# Designing a minibinder for a DUF4325 domain-containing protein

The target is a DUF4325 domain-containing protein from Candidatus Acetothermia bacterium.

Target sequence: MNERTFRISQFGVRLGTRLEGRAAREELLAALASIPEPGRLIVSLDGVEVLSGSFADETIALSCARLATGEHGDRYLVVRSPTLEIAEDLSHKLERRHLAMLCHAGERLEVLGQLPSPMRETLDLVNKLRETTAKELSQLLGIRHNACLHRVGRLAELRLIRREETGSAGPYRAYRLSSIV

Starting minibinder: HMTDGERQQEIRDQKRLLERLMPLLAEDRRAGNRRAARNLKEMMRRILALLAQFGSNDVRAPTERFMAQ

Modelled complex:
């Protein structure tokens, strides 16, 4: 996967206003679009002391919302933060928008926003396996195939996993599923 | 309705999946992540049960020894 890093600290160490956030969003989306598919932009909070909810919402959460429409093709956003505390207000803004993002918080992989337990369990397994199929996931999770397809469909819509159609498996389309992290 | 060839392919696929899980279990053990390790063992037991349904039991004993470490 092609990758670039976008440093939020280029806009300051204490980031507070929606106007600043709107300008930063335009640059973030341009950087994302510049990455060849399949592409991943690492939104880095390194060097940021304070990330206000208003700035985070305008810059990162709205970019995530735009990505979820499918407008940017086979491209993904991942957050990197020194600590989970810095990303806390972003997480609240994502939750309110019914969105979620994967975040490297130090050495840990966290989910910003909110996912129901079954979705989180499925996401964690995809990330652990790196690449898998819906057949393998449903077997490993002990769930029906169609329930698994529903979960992975919702995860792909949220841009938390990469889903590639590979053909048909009886009445279902076959998918290869891969981690974005 | 499953042919012998299809059954053997399923056995091979399940054994490959089992082999992919082994280093992940070792990793969870080293990290002291007991919940994750327990979850992986449960998944590995499901693979062994499926292999048994296809008549393949040759990896059960070594797999169970690995899980018991």
């Amino acid at each position: 996967m092609n990758e670039r890093t976008f440093r939020i600290s280029q806009f300051g160490v204490r980031l507070g206003t929606r106007l600043e956030g709107r300008a930063a969003r335009e640059e973030l989306l341009a950087a994302l679009a510049s990455i060849p598919e399949p592409g991943r932009l690492i939104v880095s909070l390194d060097g940021v002391e304070v990330l206000s909810g208003s700035f985070a919402d305008e810059t990162i959460a709205l970019s995530c919302a735009r990505l979820a429409t499918g407008e940017h093709g086979d491209r993904y956003l991942v957050v990197r933060s020194p600590t989970l505390e810095i990303a806390e207000d972003l997480s609240h803004k994502l939750e309110r928008r019914h969105l979620a993002m994967l975040c490297h918080a130090g050495e840990r992989l966290e989910v910003l926003g909110q996912l129901p337990s079954p979705m989180r369990e499925t996401l964690d397994l995809v990330n652990k396996l790196r690449e898998t199929t819906a057949k393998e996931l449903s077997q490993l999770l002990g769930i029906r195939h169609n329930a698994c397809l529903h979960r992975v469909g919702r995860l792909a819509e949220l841009r938390l996993i990469r889903r590639e159609e590979t053909g048909s498996a009886g009445p279902y389309r076959a998918y290869r599923l891969s981690s974005i992290v | 309705h499953m042919t012998d060839g299809e059954r053997q392919q399923e056995i091979r696929d399940q054994k490959r999946l089992l082999e992919r899980l082994m280093p992940l279990l070792a990793e969870d053990r080293r990290a002291g992540n007991r919940r994750a390790a327990r979850n992986l063992k449960e998944m590995m037991r499901r693979i062994l049960a499926l292999l048994a349904q296809f008549g393949s039991n040759d990896v059960r004993a070594p797999t169970e020894r690995f899980m018991a470490q």

All structures and binding changes described here were predicted by computation, not observed in experiments.

## Helix 1 and its partners

The first design, Leu17Trp, was predicted to diminish binding sharply. In the starting binder, which served as the reference, Leu17 of helix 1 rested against the target's Glu136 and Leu140. With tryptophan, the model found no reliable binding arrangement, suggesting that the bulky ring did not fit this space.

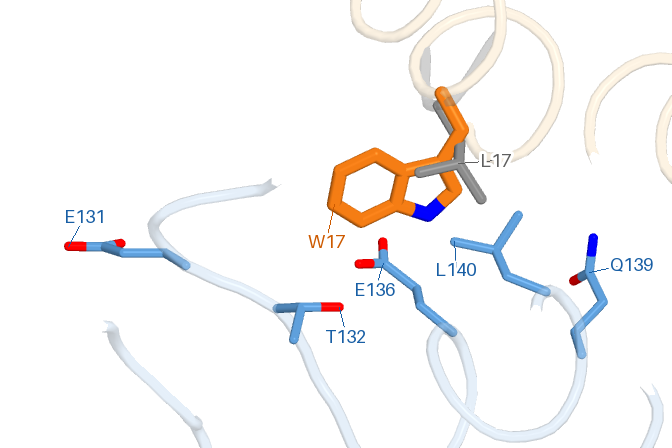
Leu17Trp overlaid on the reference pose near Glu136, Gln139 and Leu140, with the old side chain gray, the new one orange and target residues blue. Dashes in these pictures mark polar contacts in a single prediction; the text counts only contacts that most of the models share.

Glu10Arg/Asp28Asn was also far less likely to bind, by the model. These acidic residues had formed salt bridges with the target's Lys135 and Lys128, respectively. Reversing one charge and neutralizing the other plausibly removed both attractions, though their shares could not be separated.

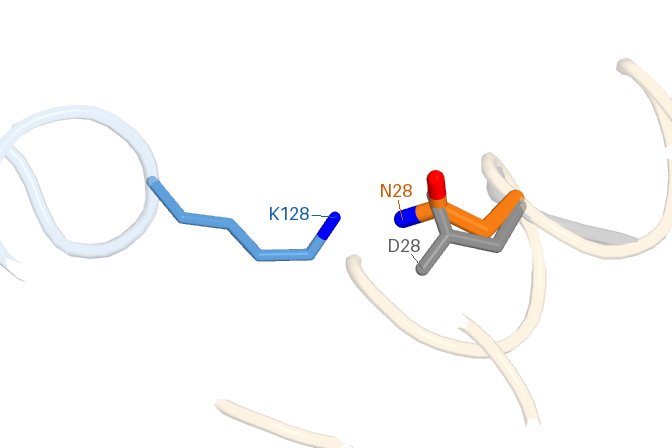
Asp28Asn overlaid on the reference pose beside the target's Lys128.

## Side chains facing Leu140 and Lys128

Met22Ala/Ile47Val was computed to be unfavorable. Met22 had made no lasting target contact, while Ile47 of helix 2 had leaned on the target's Leu140. Both side chains became smaller and the binder's placement became uncertain, but neither substitution could be blamed individually.

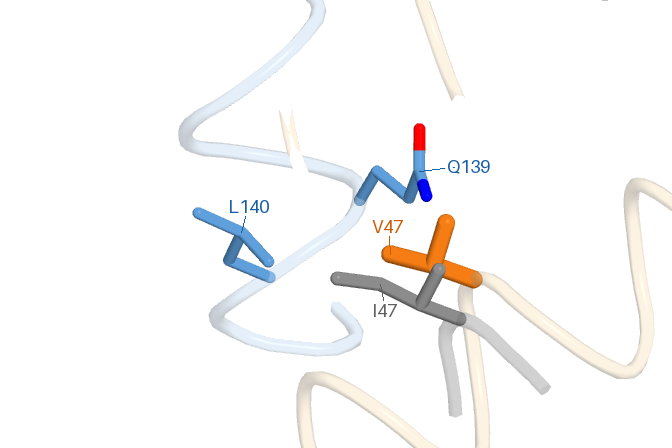
Ile47Val near the target's Gln139 and Leu140.

Asp28Trp was predicted to be strongly deleterious. It replaced the carboxylate paired with the target's Lys128 with a large, uncharged ring, and no dependable pose emerged. Lost charge pairing was a likely cause, perhaps compounded by crowding.

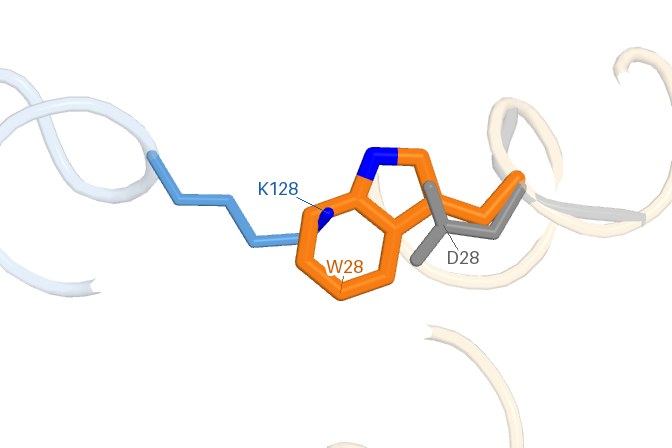
Asp28Trp overlaid on the reference pose next to the target's Lys128.

For Met43Arg, the model predicted a steep drop in binding. Met43 of helix 2 had nestled against the target's Leu125 and Leu140. Burying a charge among leucines is costly, which may explain why the arginine variant could not be placed convincingly.

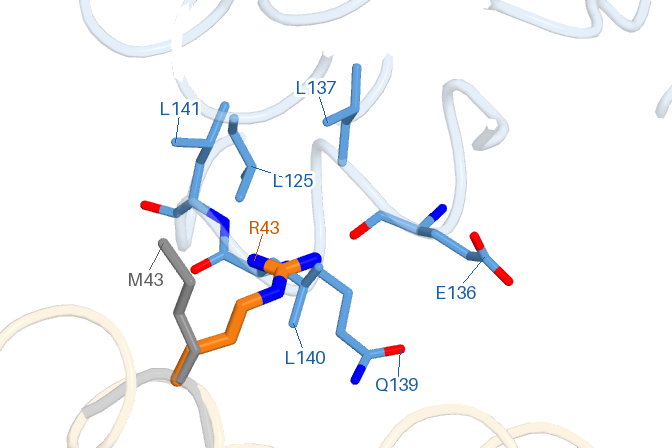
Met43Arg overlaid on the reference pose among target residues including Leu125, Leu140 and Leu141.

Glu10Pro/Leu24Glu/Met43Gln was computed to be highly unfavorable. In the reference, Glu10 paired with the target's Lys135, Leu24 lay against Lys128, and Met43 met Leu125 and Leu140. Proline can disrupt a helix, and glutamine is a polar partner for leucines, so the lack of a credible complex had several possible causes. The starting binder remained the reference.

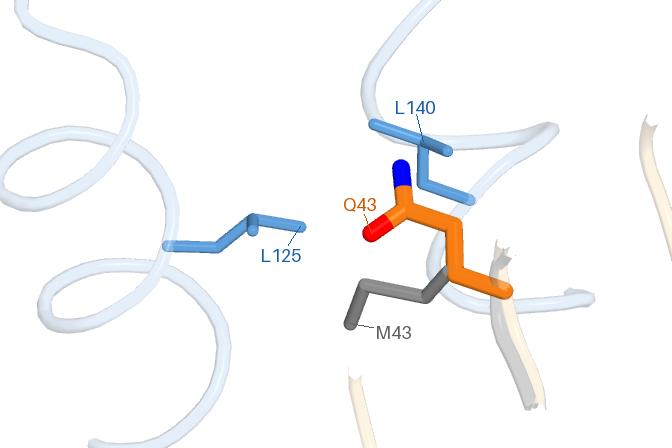
Met43Gln overlaid on the reference pose near the target's Leu125 and Leu140.

## Helix 2 near Gln139 and Gly142

Leu50Met/Phe54Leu/Phe66Ile was predicted to boost binding. Leu50 had pressed against the target's Gln139, whereas Met50 only grazed it. Positions 54 and 66, in helices 2 and 3, made no sustained target contact before or after. Elsewhere, the binder's Arg46 gained a contact with the target's Gly142. Helix 2 may have settled differently, but no single substitution could be credited. This design became the reference.

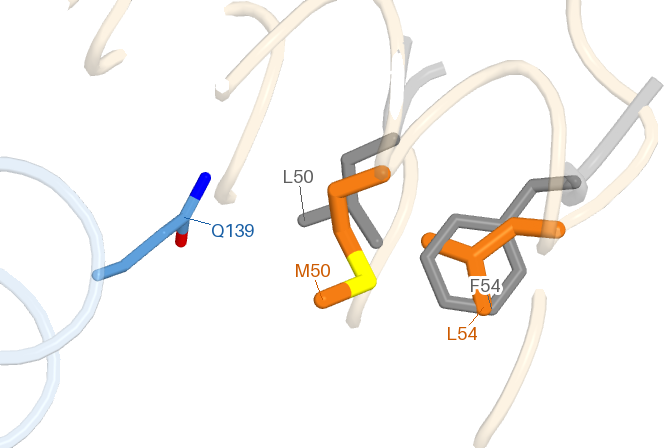
Leu50Met and Phe54Leu with the target's Gln139.

By the model, Arg46Val/Ile47His was much less likely to bind. Arg46 had hydrogen-bonded to the backbone of the target's Leu140 and touched Gly142, while Ile47 met Leu140. Valine has no side-chain hydrogen-bond donor and histidine is more polar than isoleucine, so either might have left the binder without a well-defined position.

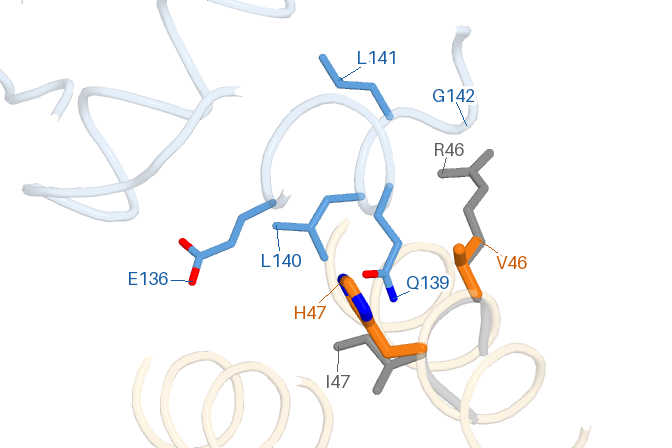
Arg46Val and Ile47His overlaid on the reference pose near the target's Gln139, Leu140 and Gly142.

## The middle of helix 1

Leu21Ala was predicted to diminish binding greatly. Leu21 had only brushed the target's Leu129 and Leu140, yet the alanine variant had no trustworthy pose. Such light contacts did not explain so large an effect; the leucine may also have supported neighboring binder side chains.

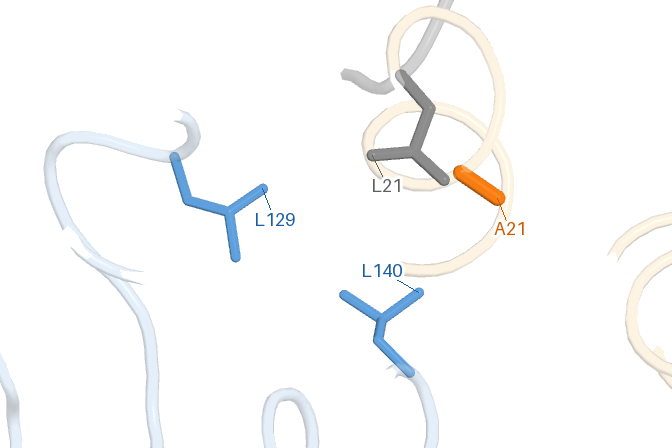
Leu21Ala beside the target's Leu129 and Leu140.

Glu10Ser/Leu21Phe/Leu24Arg was predicted to be deleterious. The binder shifted, and Ser10 did not keep the link to the target's Lys135. Phe21 made fuller contact with Leu140, while Arg24 left Lys128 to form a salt bridge with Glu136 and hydrogen bonds to the backbone of Leu129 and Glu131. The binder's Arg20 lost those same backbone bonds, and its Gln14 lost a hydrogen bond to the target's Gln139.

Although the binder's Asn39 and Glu42 gained contacts with Lys128, the exchange apparently did not pay. New contacts may add little when they displace existing ones.

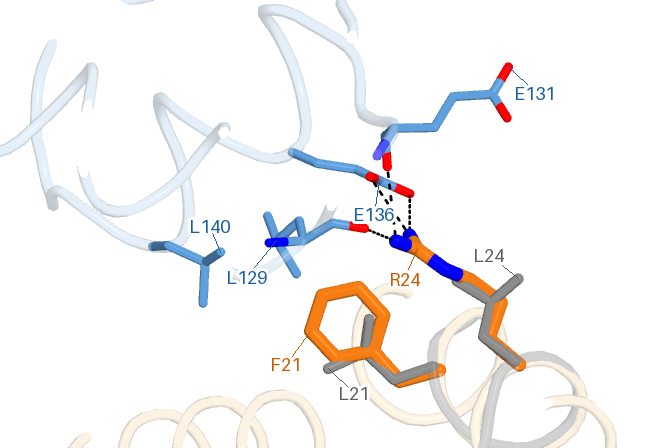
Leu24Arg and Leu21Phe near the target's Leu129, Glu131, Glu136 and Leu140, with the old binder overlaid on the new pose.

The model rated Arg20Ser as unfavorable for binding. Arg20 had reached the backbone of the target's Leu129 and Glu131 while pairing with Glu136. Serine is short and uncharged, and probably could not replace this network; the resulting pose was uncertain.

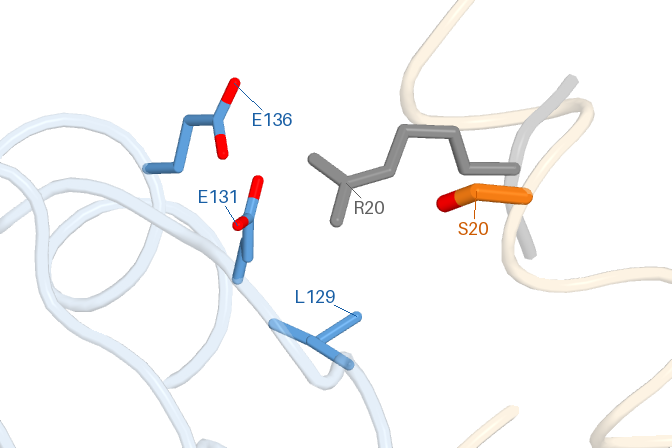
Arg20Ser with the target's Leu129, Glu131 and Glu136.

Leu24Gln/Leu40Ala was far less likely to bind, according to the model. Both leucines, one from each of the first two helices, had flanked the target's Lys128, whose long hydrocarbon stem can accept nonpolar contacts. The variant gave no convincing complex. Alanine might also have weakened packing within the binder, but the two effects were not isolated.

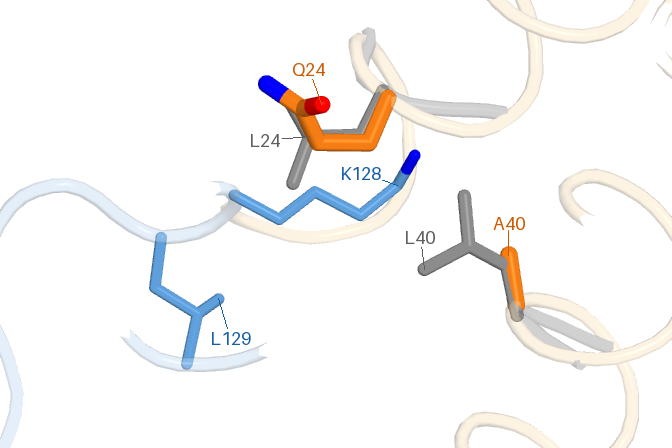
Leu24Gln and Leu40Ala overlaid on the reference pose near the target's Lys128 and Leu129.

## Where both helices meet the target

Met43Phe/Met50Val was computed to be very unfavorable. Met43 had fitted against the target's Leu125 and Leu140, and Met50 had skimmed Gln139. Both replacements were hydrophobic, yet no stable placement was predicted. Shape may have mattered: phenylalanine is wider and stiffer than methionine, and valine is less comfortable in a helix.

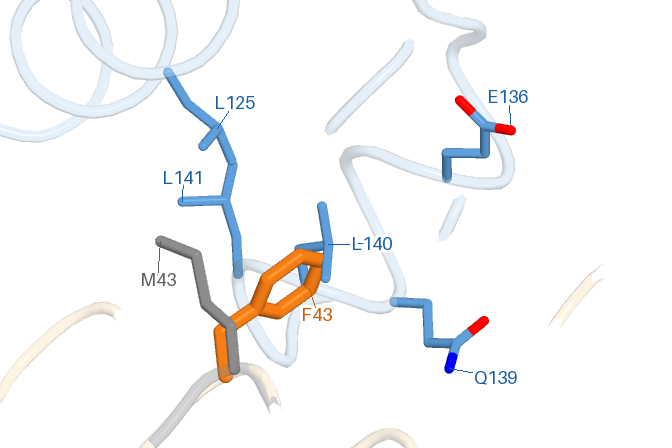
Met43Phe overlaid on the reference pose among target residues including Leu125, Leu140 and Leu141.

Leu24Asn/Asn39Thr was predicted to be beneficial. Asn24 lay against the target's Lys128 as leucine had, and position 39 of helix 2 had no persistent target contact with either residue. The contacts therefore did not explain the gain, though they showed that a small polar side chain could serve at position 24. Both substitutions entered the reference.

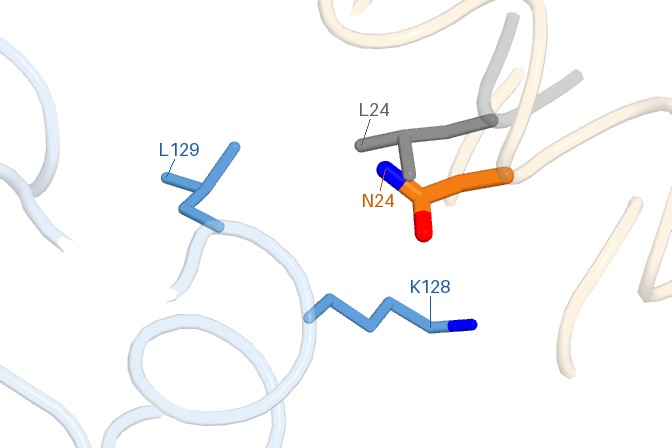
Leu24Asn beside the target's Lys128 and Leu129.

Ile47Val, now made alone, was predicted to boost binding and was carried forward. Where isoleucine had leaned on the target's Leu140, valine only lightly touched Gln139 and Leu140, and the binder's Leu21 now made firmer contact with Leu140. Removing a methyl group may have let helix 1 sit more snugly. The earlier result with Met22Ala could thus have reflected that partner substitution or the different surrounding sequence.

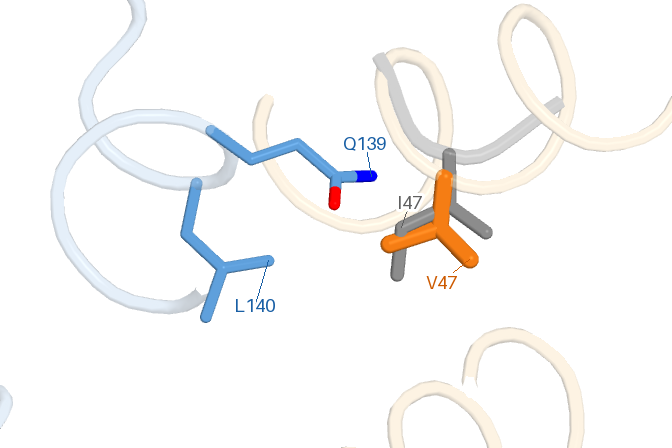
Ile47Val next to the target's Gln139 and Leu140.

Asp28Gln/Arg46Gln/Val47Ala was predicted to diminish binding severely. It removed the charge that paired with the target's Lys128, replaced the arginine that met the Leu140 backbone and Gly142, and shortened the side chain near Gln139 and Leu140. Any of these could have contributed to the absence of a reliable pose.

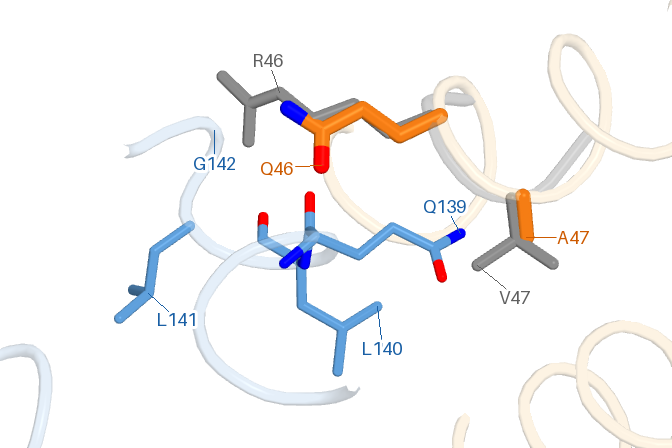
Arg46Gln and Val47Ala overlaid on the reference pose near the target's Gln139, Leu140 and Gly142.

## The N-terminal end of the binder

Asp4Glu was predicted to be neutral, and the reference stayed as it was. Neither residue, near the start of helix 1, made a lasting target contact, so lengthening the side chain while keeping its charge probably changed little.

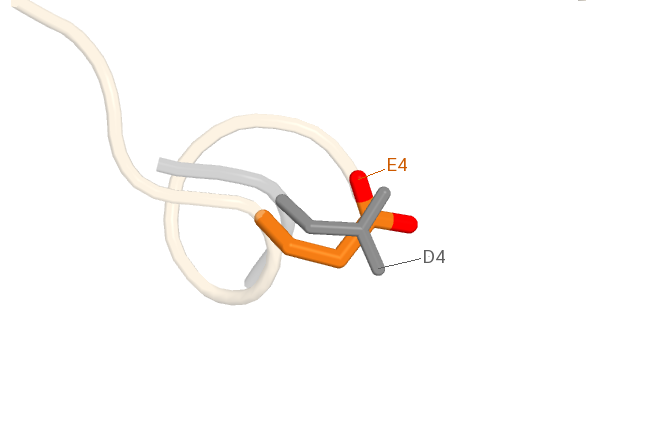
Asp4Glu, with no target residue close enough to be drawn.

## The interface as a whole

The best design carried Leu24Asn/Asn39Thr/Ile47Val/Leu50Met/Phe54Leu/Phe66Ile. It was far more likely to bind than the starting binder, by the model, and its interface was predicted with confidence. In this complex, Asn24 also hydrogen-bonded to the backbone of the target's Lys128.

Final minibinder: HMTDGERQQEIRDQKRLLERLMPNLAEDRRAGNRRAARTLKEMMRRVLAMLAQLGSNDVRAPTERIMAQ

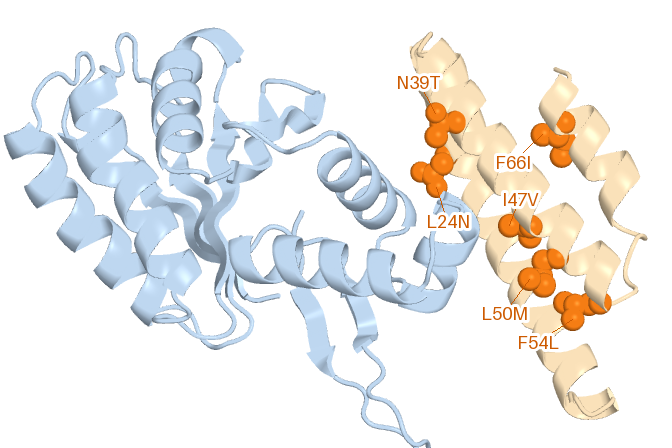
The whole final complex, with the target pale blue, the binder pale orange and side chains that differ from the start as orange spheres.

The predictions favored a closely fitted hydrophobic center around the target's Leu140, supplied by the binder's Leu17, Leu21 and Met43, with Met43 also reaching Leu125. Beside these, position 47 did better with valine than with isoleucine.

Around this center, they favored polar side chains matched to specific partners. On the binder, Arg20 served the target's Glu136 and the loop backbone near Glu131, while Arg46 met the Leu140 backbone. Acidic residues at 10 and 28 paired with Lys135 and Lys128, Gln14 bonded to Gln139, and a small amide suited position 24. Support for positions 10, 24 and 46 came from combined substitutions, and position 14 was never varied.

The modelled results argued against a large ring at 17, trimming 21 to alanine, putting a charge at 43, and giving up the arginine at 20 or the acid at 28.